An isoleucine on an exposed strand lay at the centre of the binding site on the target, cytokinin riboside 5'-monophosphate phosphoribohydrolase. All structures and effects described here were computed, and none was measured.

Target sequence: MRRVCVFCGSAAGARPDYAREAEALGRAIAARGMGLVFGGGAVGLMGIVARAAQAAGAPVTGIIPHGLVAREAGARDLADLRIVDSMHERKALMAELSDGFVVLPGGFGTLEEAVEALTWLQLGIHRKGVVFVNTLGFWSRQMAMLDHMVAEGLLRAEMRPMAMLAPDAEAALDALAAFVPPEVPRWLRPGEA

Starting 63-residue minibinder: GMKTWRVRLRQGKRAQTITVPKPYGEPPTDDQVAEWALAAFRAAAEDPAHKTGPVDIEVERLN

The two are predicted to dock like this:
């Protein structure tokens, strides 16, 4: 695994534990000789993980739509900043550059990015793992909602394990390294029919 | 094919290289690319004095 993509909040959250785990993740990425791919913003947990990774010597690639620069780009000089046209291009390039996804606590944007990565894995668009870092149980209710989707017959039981859960940053990176993609799904990519 | 620009920006001791990949659709002009990269360069500055003032900009199309 060469690069990991991190999805996380643009705020730091209510507890210092969130920031502490973001710092730990940034350091762990560097200590394993990996690079970080992230959304390019300097605020909240997003900025914390990027600063920690860079300070520890990891290559850091940030990807930001030109329309969001004023809102998300802060007082950080990235060695590798990429400007794209849209959120769609941002997420596509983040996935292309990365060998797996780590999801820290966050809001709607974090959840949307994580669910898209899971959907792409389900459809066979990529074969990359997705691991949620469950700091203080942040994602536990989301995991319960996914279990409910399976129980109601709206998420296939064989797909449920694609949403991996880890207690901390080190466990998340271990889970990504051990991830085995499911068998090729029966759904075809656009243009393959 | 994909079009990619490289923008080198310098302001005193600050320097940054920004890339602009454009895989689809109508490509931006070199001036638009420079404008986007400059906005990002200024927004990322820690020193308020670097959020304004002249910036040396070089735009290069890579393909």
């Amino acid at each position: 695994m060469r690069r990991v993509c991190v999805f996380c909040g643009s705020a730091a959250g209510a507890r210092p534990d969130y920031a502490r785990e973001a710092e730990a993740l940034g350091r762990a990425i560097a200590a394993r000789g990996m690079g970080l791919v992230f959304g390019g913003g300097a605020v909240g947990l997003m900025g914390i993980v990027a600063r920690a990774a860079q300070a520890a010597g990891a290559p850091v690639t940030g990807i930001i739509p030109h329309g969001l620069v004023a809102r998300e780009a802060g007082a950080r000089d990235l060695a590798d900043l990429r400007i794209v046209d849209s959120m769609h291009e941002r997420k596509a390039l983040m996935a292309e550059l990365s060998d797996g996804f780590v999801v820290l606590p966050g809001g709607f944007g974090t959840l949307e990015e994580a669910v898209e990565a899971l959907t792409w894995l389900q459809l066979g668009i990529h074969r990359k793992g997705v691991v949620f870092v469950n700091t203080l149980g942040f994602w536990s209710r989301q995991m319960a909602m996914l279990d409910h989707m399976v129980a109601e017959g709206l998420l296939r039981a064989e797909m449920r394990p694609m949403a991996m859960l880890a207690p901390d940053a080190e466990a998340a990176l271990d889970a990504l390294a051990a991830f085995v993609p499911p068998e090729v799904p029966r759904w075809l990519r656009p243009g393959e029919a | 094919g994909m079009k990619t620009w490289r923008v080198r920006l310098r302001q005193g001791k600050r320097a940054q290289t920004i890339t602009v990949p454009k895989p689809y659709g109508e490509p931006p002009t070199d001036d638009q690319v420079a404008e986007w990269a400059l906005a990002a360069f200024r927004a990322a500055a820690e020193d308020p004095a670097h959020k304004t003032g002249p910036v040396d900009i070089e735009v290069e199309r890579l393909n």

The binder's second strand paired with the target through backbone hydrogen bonds from Thr19 to target Leu81 and Ile83, with its helix alongside. Each design mutated the reference, the best binder so far.

## Design 1: position 23

The loop mutation p.Pro23Leu was predicted to be neutral. Proline had only grazed target Glu89, whereas leucine packed against it and formed a backbone hydrogen bond. Binder Ala43 lost target Ala73, possibly offsetting the gains. The reference was unchanged.

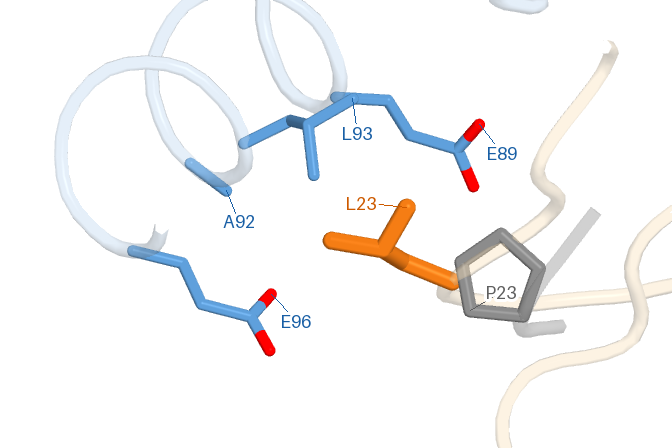
p.Pro23Leu, with the old side chain gray, the new one orange, and target Glu89, Ala92, Leu93 and Glu96 blue. In every panel, a dashed line is a polar contact in that particular model; the discussion ignores those that don't recur across predictions.

## Design 2: position 16

Predicted binding was far weaker with p.Gln16Ala. This strand glutamine had hydrogen-bonded to the backbone of target Leu78, while alanine made no lasting contact. The salt bridge from binder Arg14 to target Asp77 also disappeared, suggesting that the amide had steadied this end of the strand.

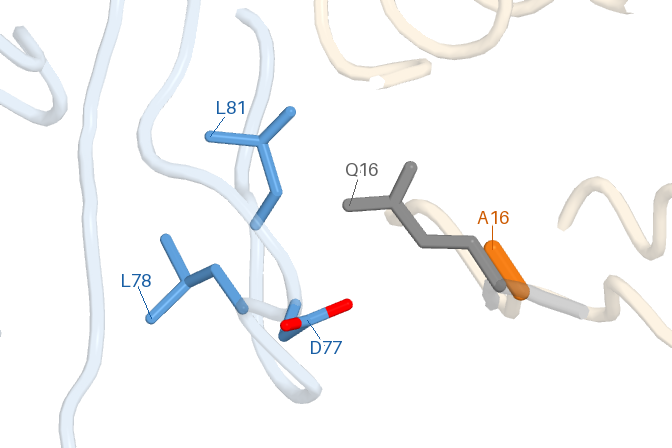
p.Gln16Ala near target Asp77, Leu78 and Leu81.

## Design 3: positions 23 and 39

With p.Pro23Val and p.Ala39Leu, predicted affinity fell. Loop Val23 packed on target Glu89 and helix Leu39 on target Val69, where the old residues had made only glancing contact. Binder Ala43 again left target Ala73, but the contacts did not clearly explain the decline or implicate either mutation.

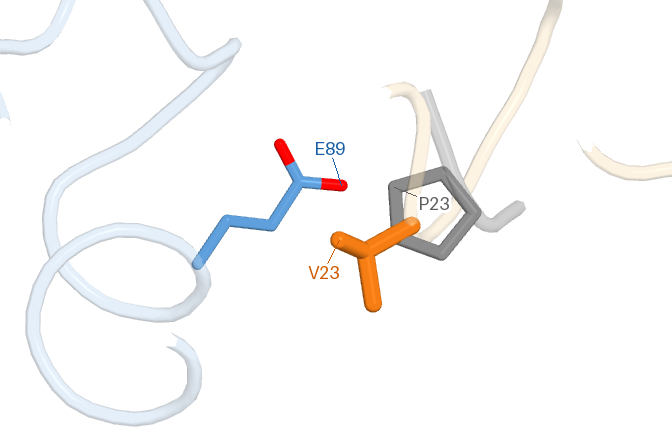
p.Pro23Val beside target Glu89.

## Design 4: positions 14 and 36

A binder carrying p.Arg14Tyr and p.Trp36His was predicted to bind far worse, and its placement on the target was uncertain. Tyrosine removed the charge that had paired with target Asp77, and histidine shrank the helix ring that had covered target His66 and Ile83. Either could have been responsible.

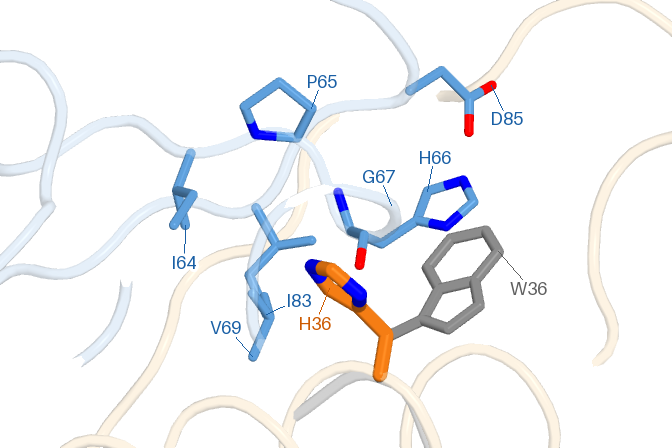
p.Trp36His laid onto the reference pose, with target residues including His66, Val69, Ile83 and Asp85.

## Design 5: position 21

Predicted affinity rose with p.Pro21Leu, which became the reference. Proline had rested on target Val84; leucine packed on target Arg82 and made a backbone hydrogen bond with Ile83. Proline lacks a backbone NH, so replacing it probably let the strand pairing extend. Binder Trp36 also gained a hydrogen bond to target His66 and contact with Asp85.

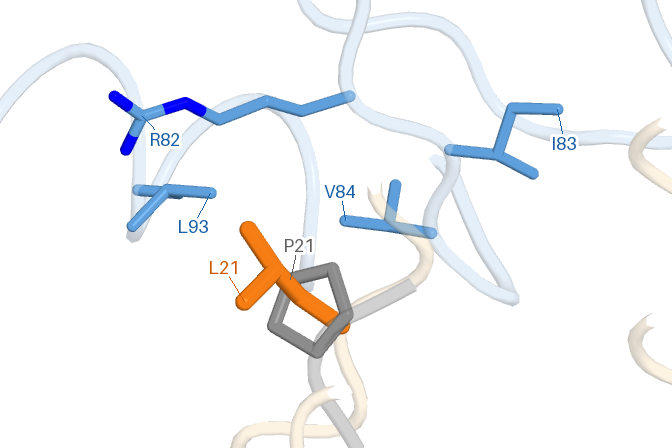
p.Pro21Leu with target Arg82, Ile83, Val84 and Leu93.

## Design 6: positions 21 and 36

Together, p.Leu21Tyr and p.Trp36Asp were predicted to be strongly deleterious. No reliable complex emerged, so the new contacts were unknown. Tyrosine added bulk beside target Arg82, while aspartate put a negative charge where tryptophan had touched target His66, Ile83 and Asp85. Lost packing and repulsion from Asp85 were plausible causes, though unproven.

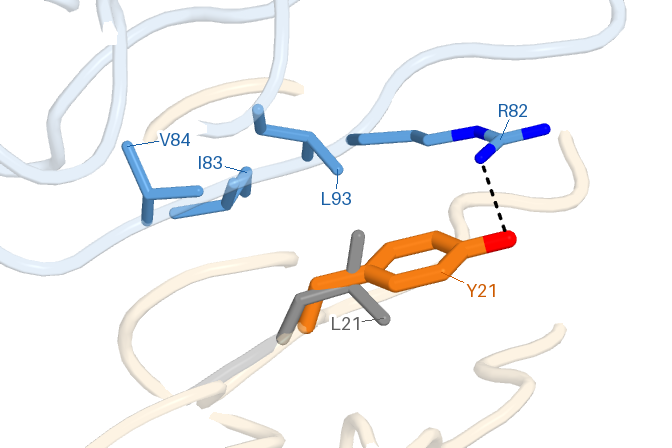
p.Leu21Tyr with target Arg82, Ile83, Val84 and Leu93.

## Design 7: position 46

p.Glu46Gln left predicted binding about the same. This loop glutamate had formed a salt bridge with target Arg76, and glutamine hydrogen-bonded to the backbone of target Ala75 instead. The charge appeared dispensable, and the reference stayed.

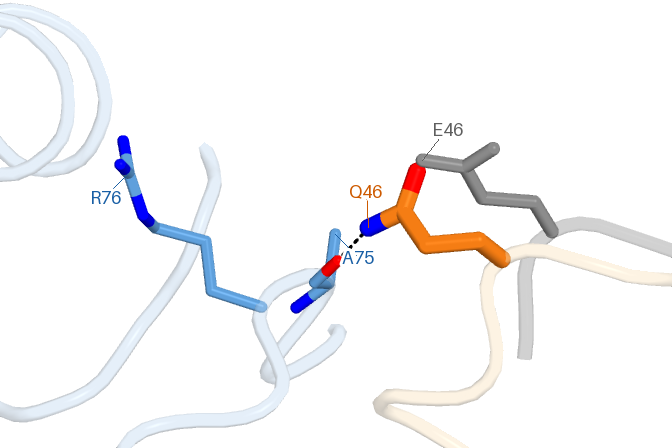
p.Glu46Gln near target Ala75 and Arg76.

## Design 8: position 36

On its own, p.Trp36Asn made predicted binding weaker. Asparagine still touched target His66, but gave up tryptophan's hydrogen bond to it and the packing on target Ile83 and Asp85. Binder Lys22 also lost its salt bridge to target Glu89. A small polar side chain apparently could not span the surface that the indole had covered.

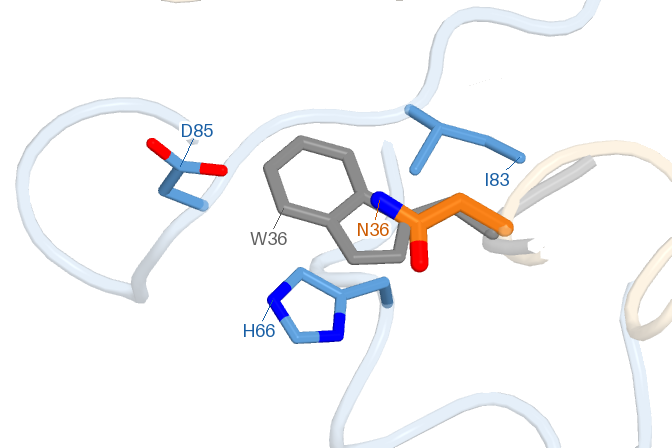
p.Trp36Asn with target His66, Ile83 and Asp85.

## Design 9: position 15

The strand mutation p.Ala15Asn was predicted to be neutral and was not kept. Alanine had just brushed target Asp77, and asparagine found no steady partner. Strand side chains alternate direction, so this one probably pointed away from the face used by binder Arg14 and Gln16.

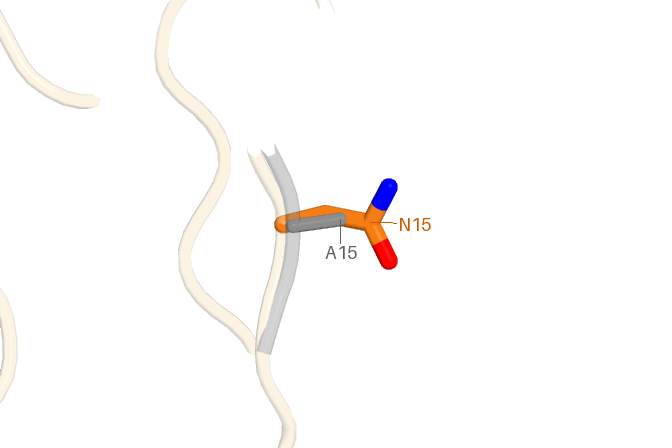
p.Ala15Asn, with no target residue close enough to be drawn.

## Design 10: positions 14 and 21

Predicted affinity fell sharply with p.Arg14Met and p.Leu21Pro. Methionine packed on target Arg76 in place of the salt bridge to Asp77. Proline returned to target Val84 without the backbone bond to Ile83, and binder Lys22 lost target Asp85. Undoing design 5 probably explained part of the drop, but methionine's share was not isolated.

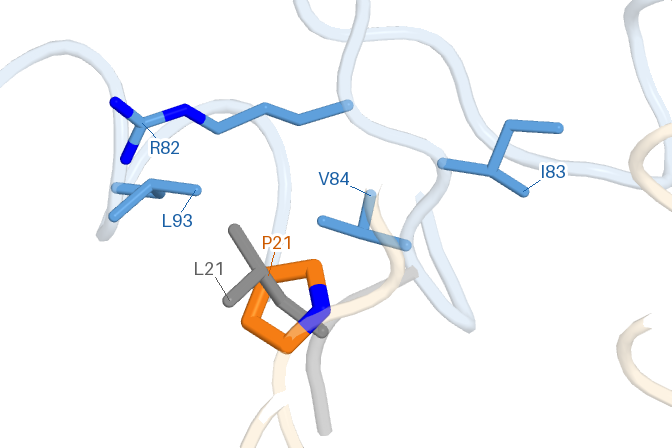
p.Leu21Pro with target Arg82, Ile83, Val84 and Leu93.

## Design 11: position 23

Applied to the Leu21 reference, p.Pro23Leu was predicted to be beneficial and was carried forward. Proline had packed on target Glu89; leucine added a backbone hydrogen bond to it and reached target Leu93. Binder Leu21 also met Leu93, and binder Tyr24 made a backbone hydrogen bond to Glu89. Since the mutation had been neutral in design 1, its value seemed to depend on Leu21, perhaps through shared hydrophobic packing.

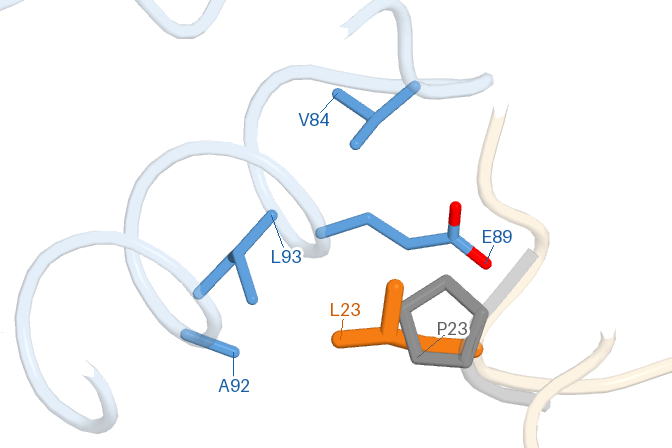
p.Pro23Leu with target Val84, Glu89, Ala92 and Leu93.

## Design 12: positions 2 and 16

Predicted binding was stronger with p.Met2Arg and p.Gln16Asn, and both entered the reference. Methionine, in the N-terminal loop, had had no stable partner, whereas arginine formed a salt bridge with target Glu96. The shorter Asn16 preserved glutamine's packing on target Asp77 and its hydrogen bond to the Leu78 backbone. Binder Ala44 gained a backbone hydrogen bond with target Arg76, while binder Glu46 shifted to target Ala75. Neither mutation could be credited alone.

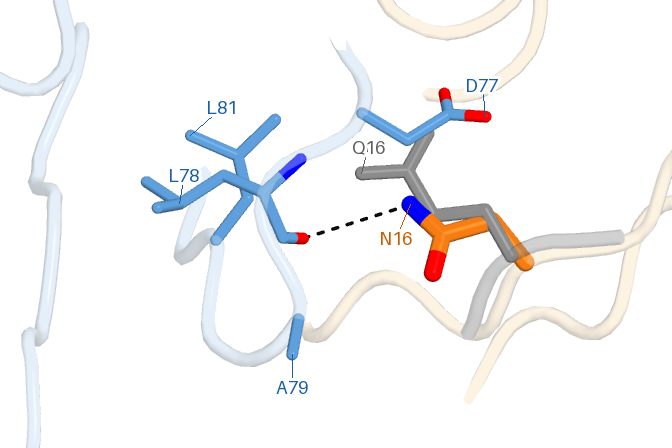
p.Gln16Asn with target Asp77, Leu78, Ala79 and Leu81.

## Design 13: positions 37 and 46

The combination of p.Ala37Glu and p.Glu46Gln was predicted to bind far worse, with no dependable binding geometry. Helix Ala37 had sat at the edge of target Ile83, and Glu46 against target Ala75. Because Gln46 had been tolerated on an earlier reference, the likelier cause was a larger, charged residue beside the hydrophobic Ile83.

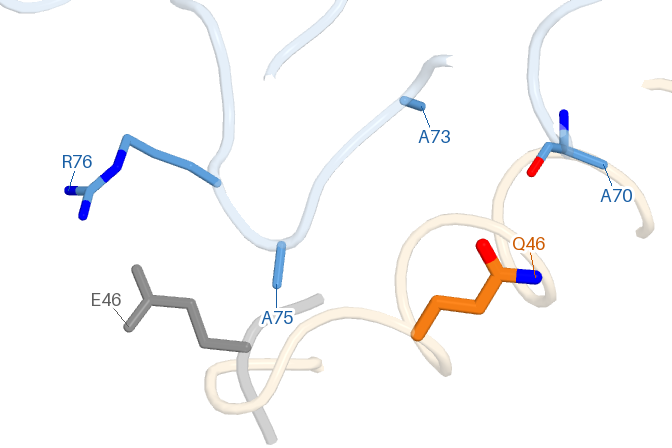
p.Glu46Gln laid onto the reference pose, with target Ala70, Ala73, Ala75 and Arg76.

## Design 14: position 21

With p.Leu21Tyr alone, predicted affinity fell. Tyrosine retained leucine's packing on target Arg82 and Leu93 and its backbone bond with Ile83, even adding a hydrogen bond to Arg82. However, binder Thr19 lost target Arg82 and binder Tyr24 lost target Gly191, so the ring may have displaced its neighbours.

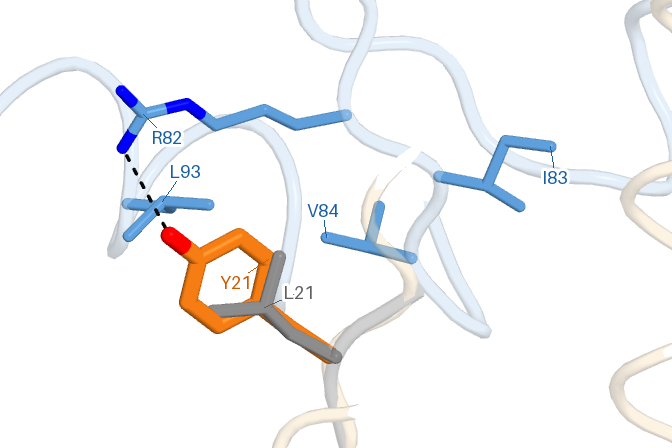
p.Leu21Tyr with target Arg82, Ile83, Val84 and Leu93.

## Design 15: position 46

Predicted affinity was essentially unchanged by p.Glu46Ser, so the reference stood. Glutamate had packed on target Ala75, which serine scarcely reached. As in design 7, this loop side chain seemed to contribute little.

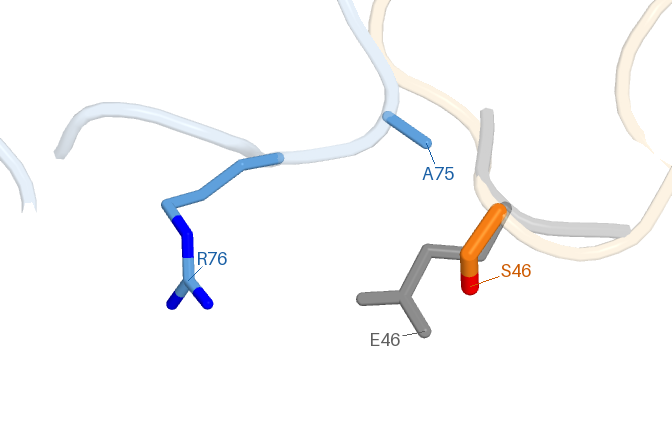
p.Glu46Ser near target Ala75 and Arg76.

## Design 16: position 22

The strand mutation p.Lys22Tyr was predicted to be deleterious. Tyrosine still packed on target Asp85 but lacked lysine's salt bridges to Asp85 and Glu89. Binder Leu23 and Tyr24 also lost some of their contacts with target Glu89 and His88. The positive charge probably helped hold the loop against this acidic patch.

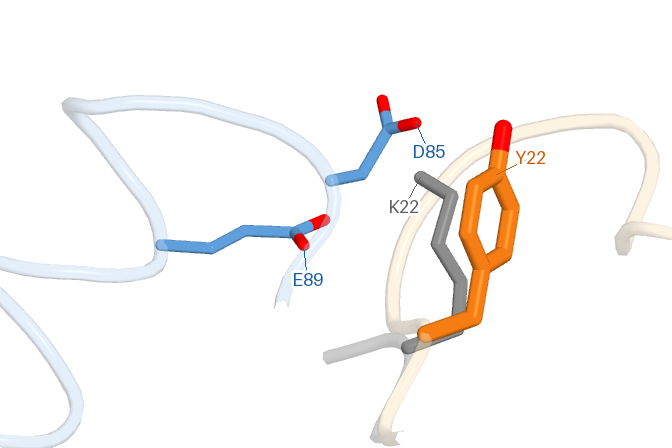
p.Lys22Tyr with target Asp85 and Glu89.

## What the predictions favored

Design 12 was the best overall, combining p.Met2Arg, p.Gln16Asn, p.Pro21Leu and p.Pro23Leu. It was predicted to bind far better than the starting binder, through a confidently modelled interface.

Final sequence: GRKTWRVRLRQGKRANTITVLKLYGEPPTDDQVAEWALAAFRAAAEDPAHKTGPVDIEVERLN

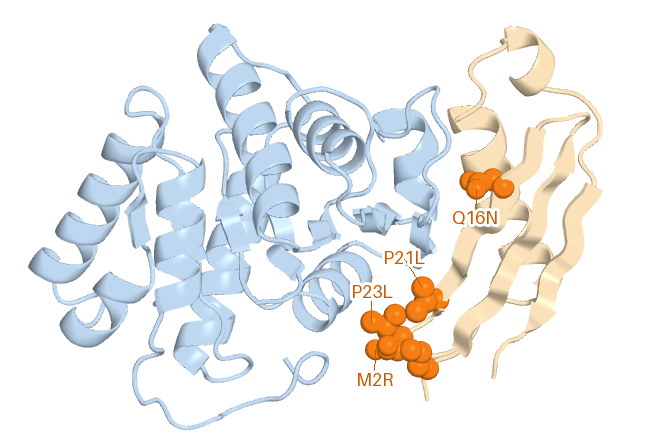
The final complex, with the target pale blue, the binder pale orange, and side chains that differ from the start as orange spheres.

The predictions favored a binder strand paired with target Leu81 and Ile83 through Thr19 and Leu21, with Ile18 packed alongside. Leucine suited position 21 better than proline or tyrosine, and Leu23 helped once Leu21 was present. Position 16 favored an amide able to reach the target Leu78 backbone, and position 36 a large aromatic over target His66 and Ile83.

The target's acidic residues were met by positive charges: Lys22 at Asp85 and Glu89, Arg14 at Asp77, and Arg2 at Glu96, although only the lysine was tested alone. Positions 15 and 46 tolerated the polar replacements tried. The predictions argued against removing the amide at 16, shrinking Trp36, neutralizing Lys22 and, less certainly, placing an acid at 37 beside target Ile83.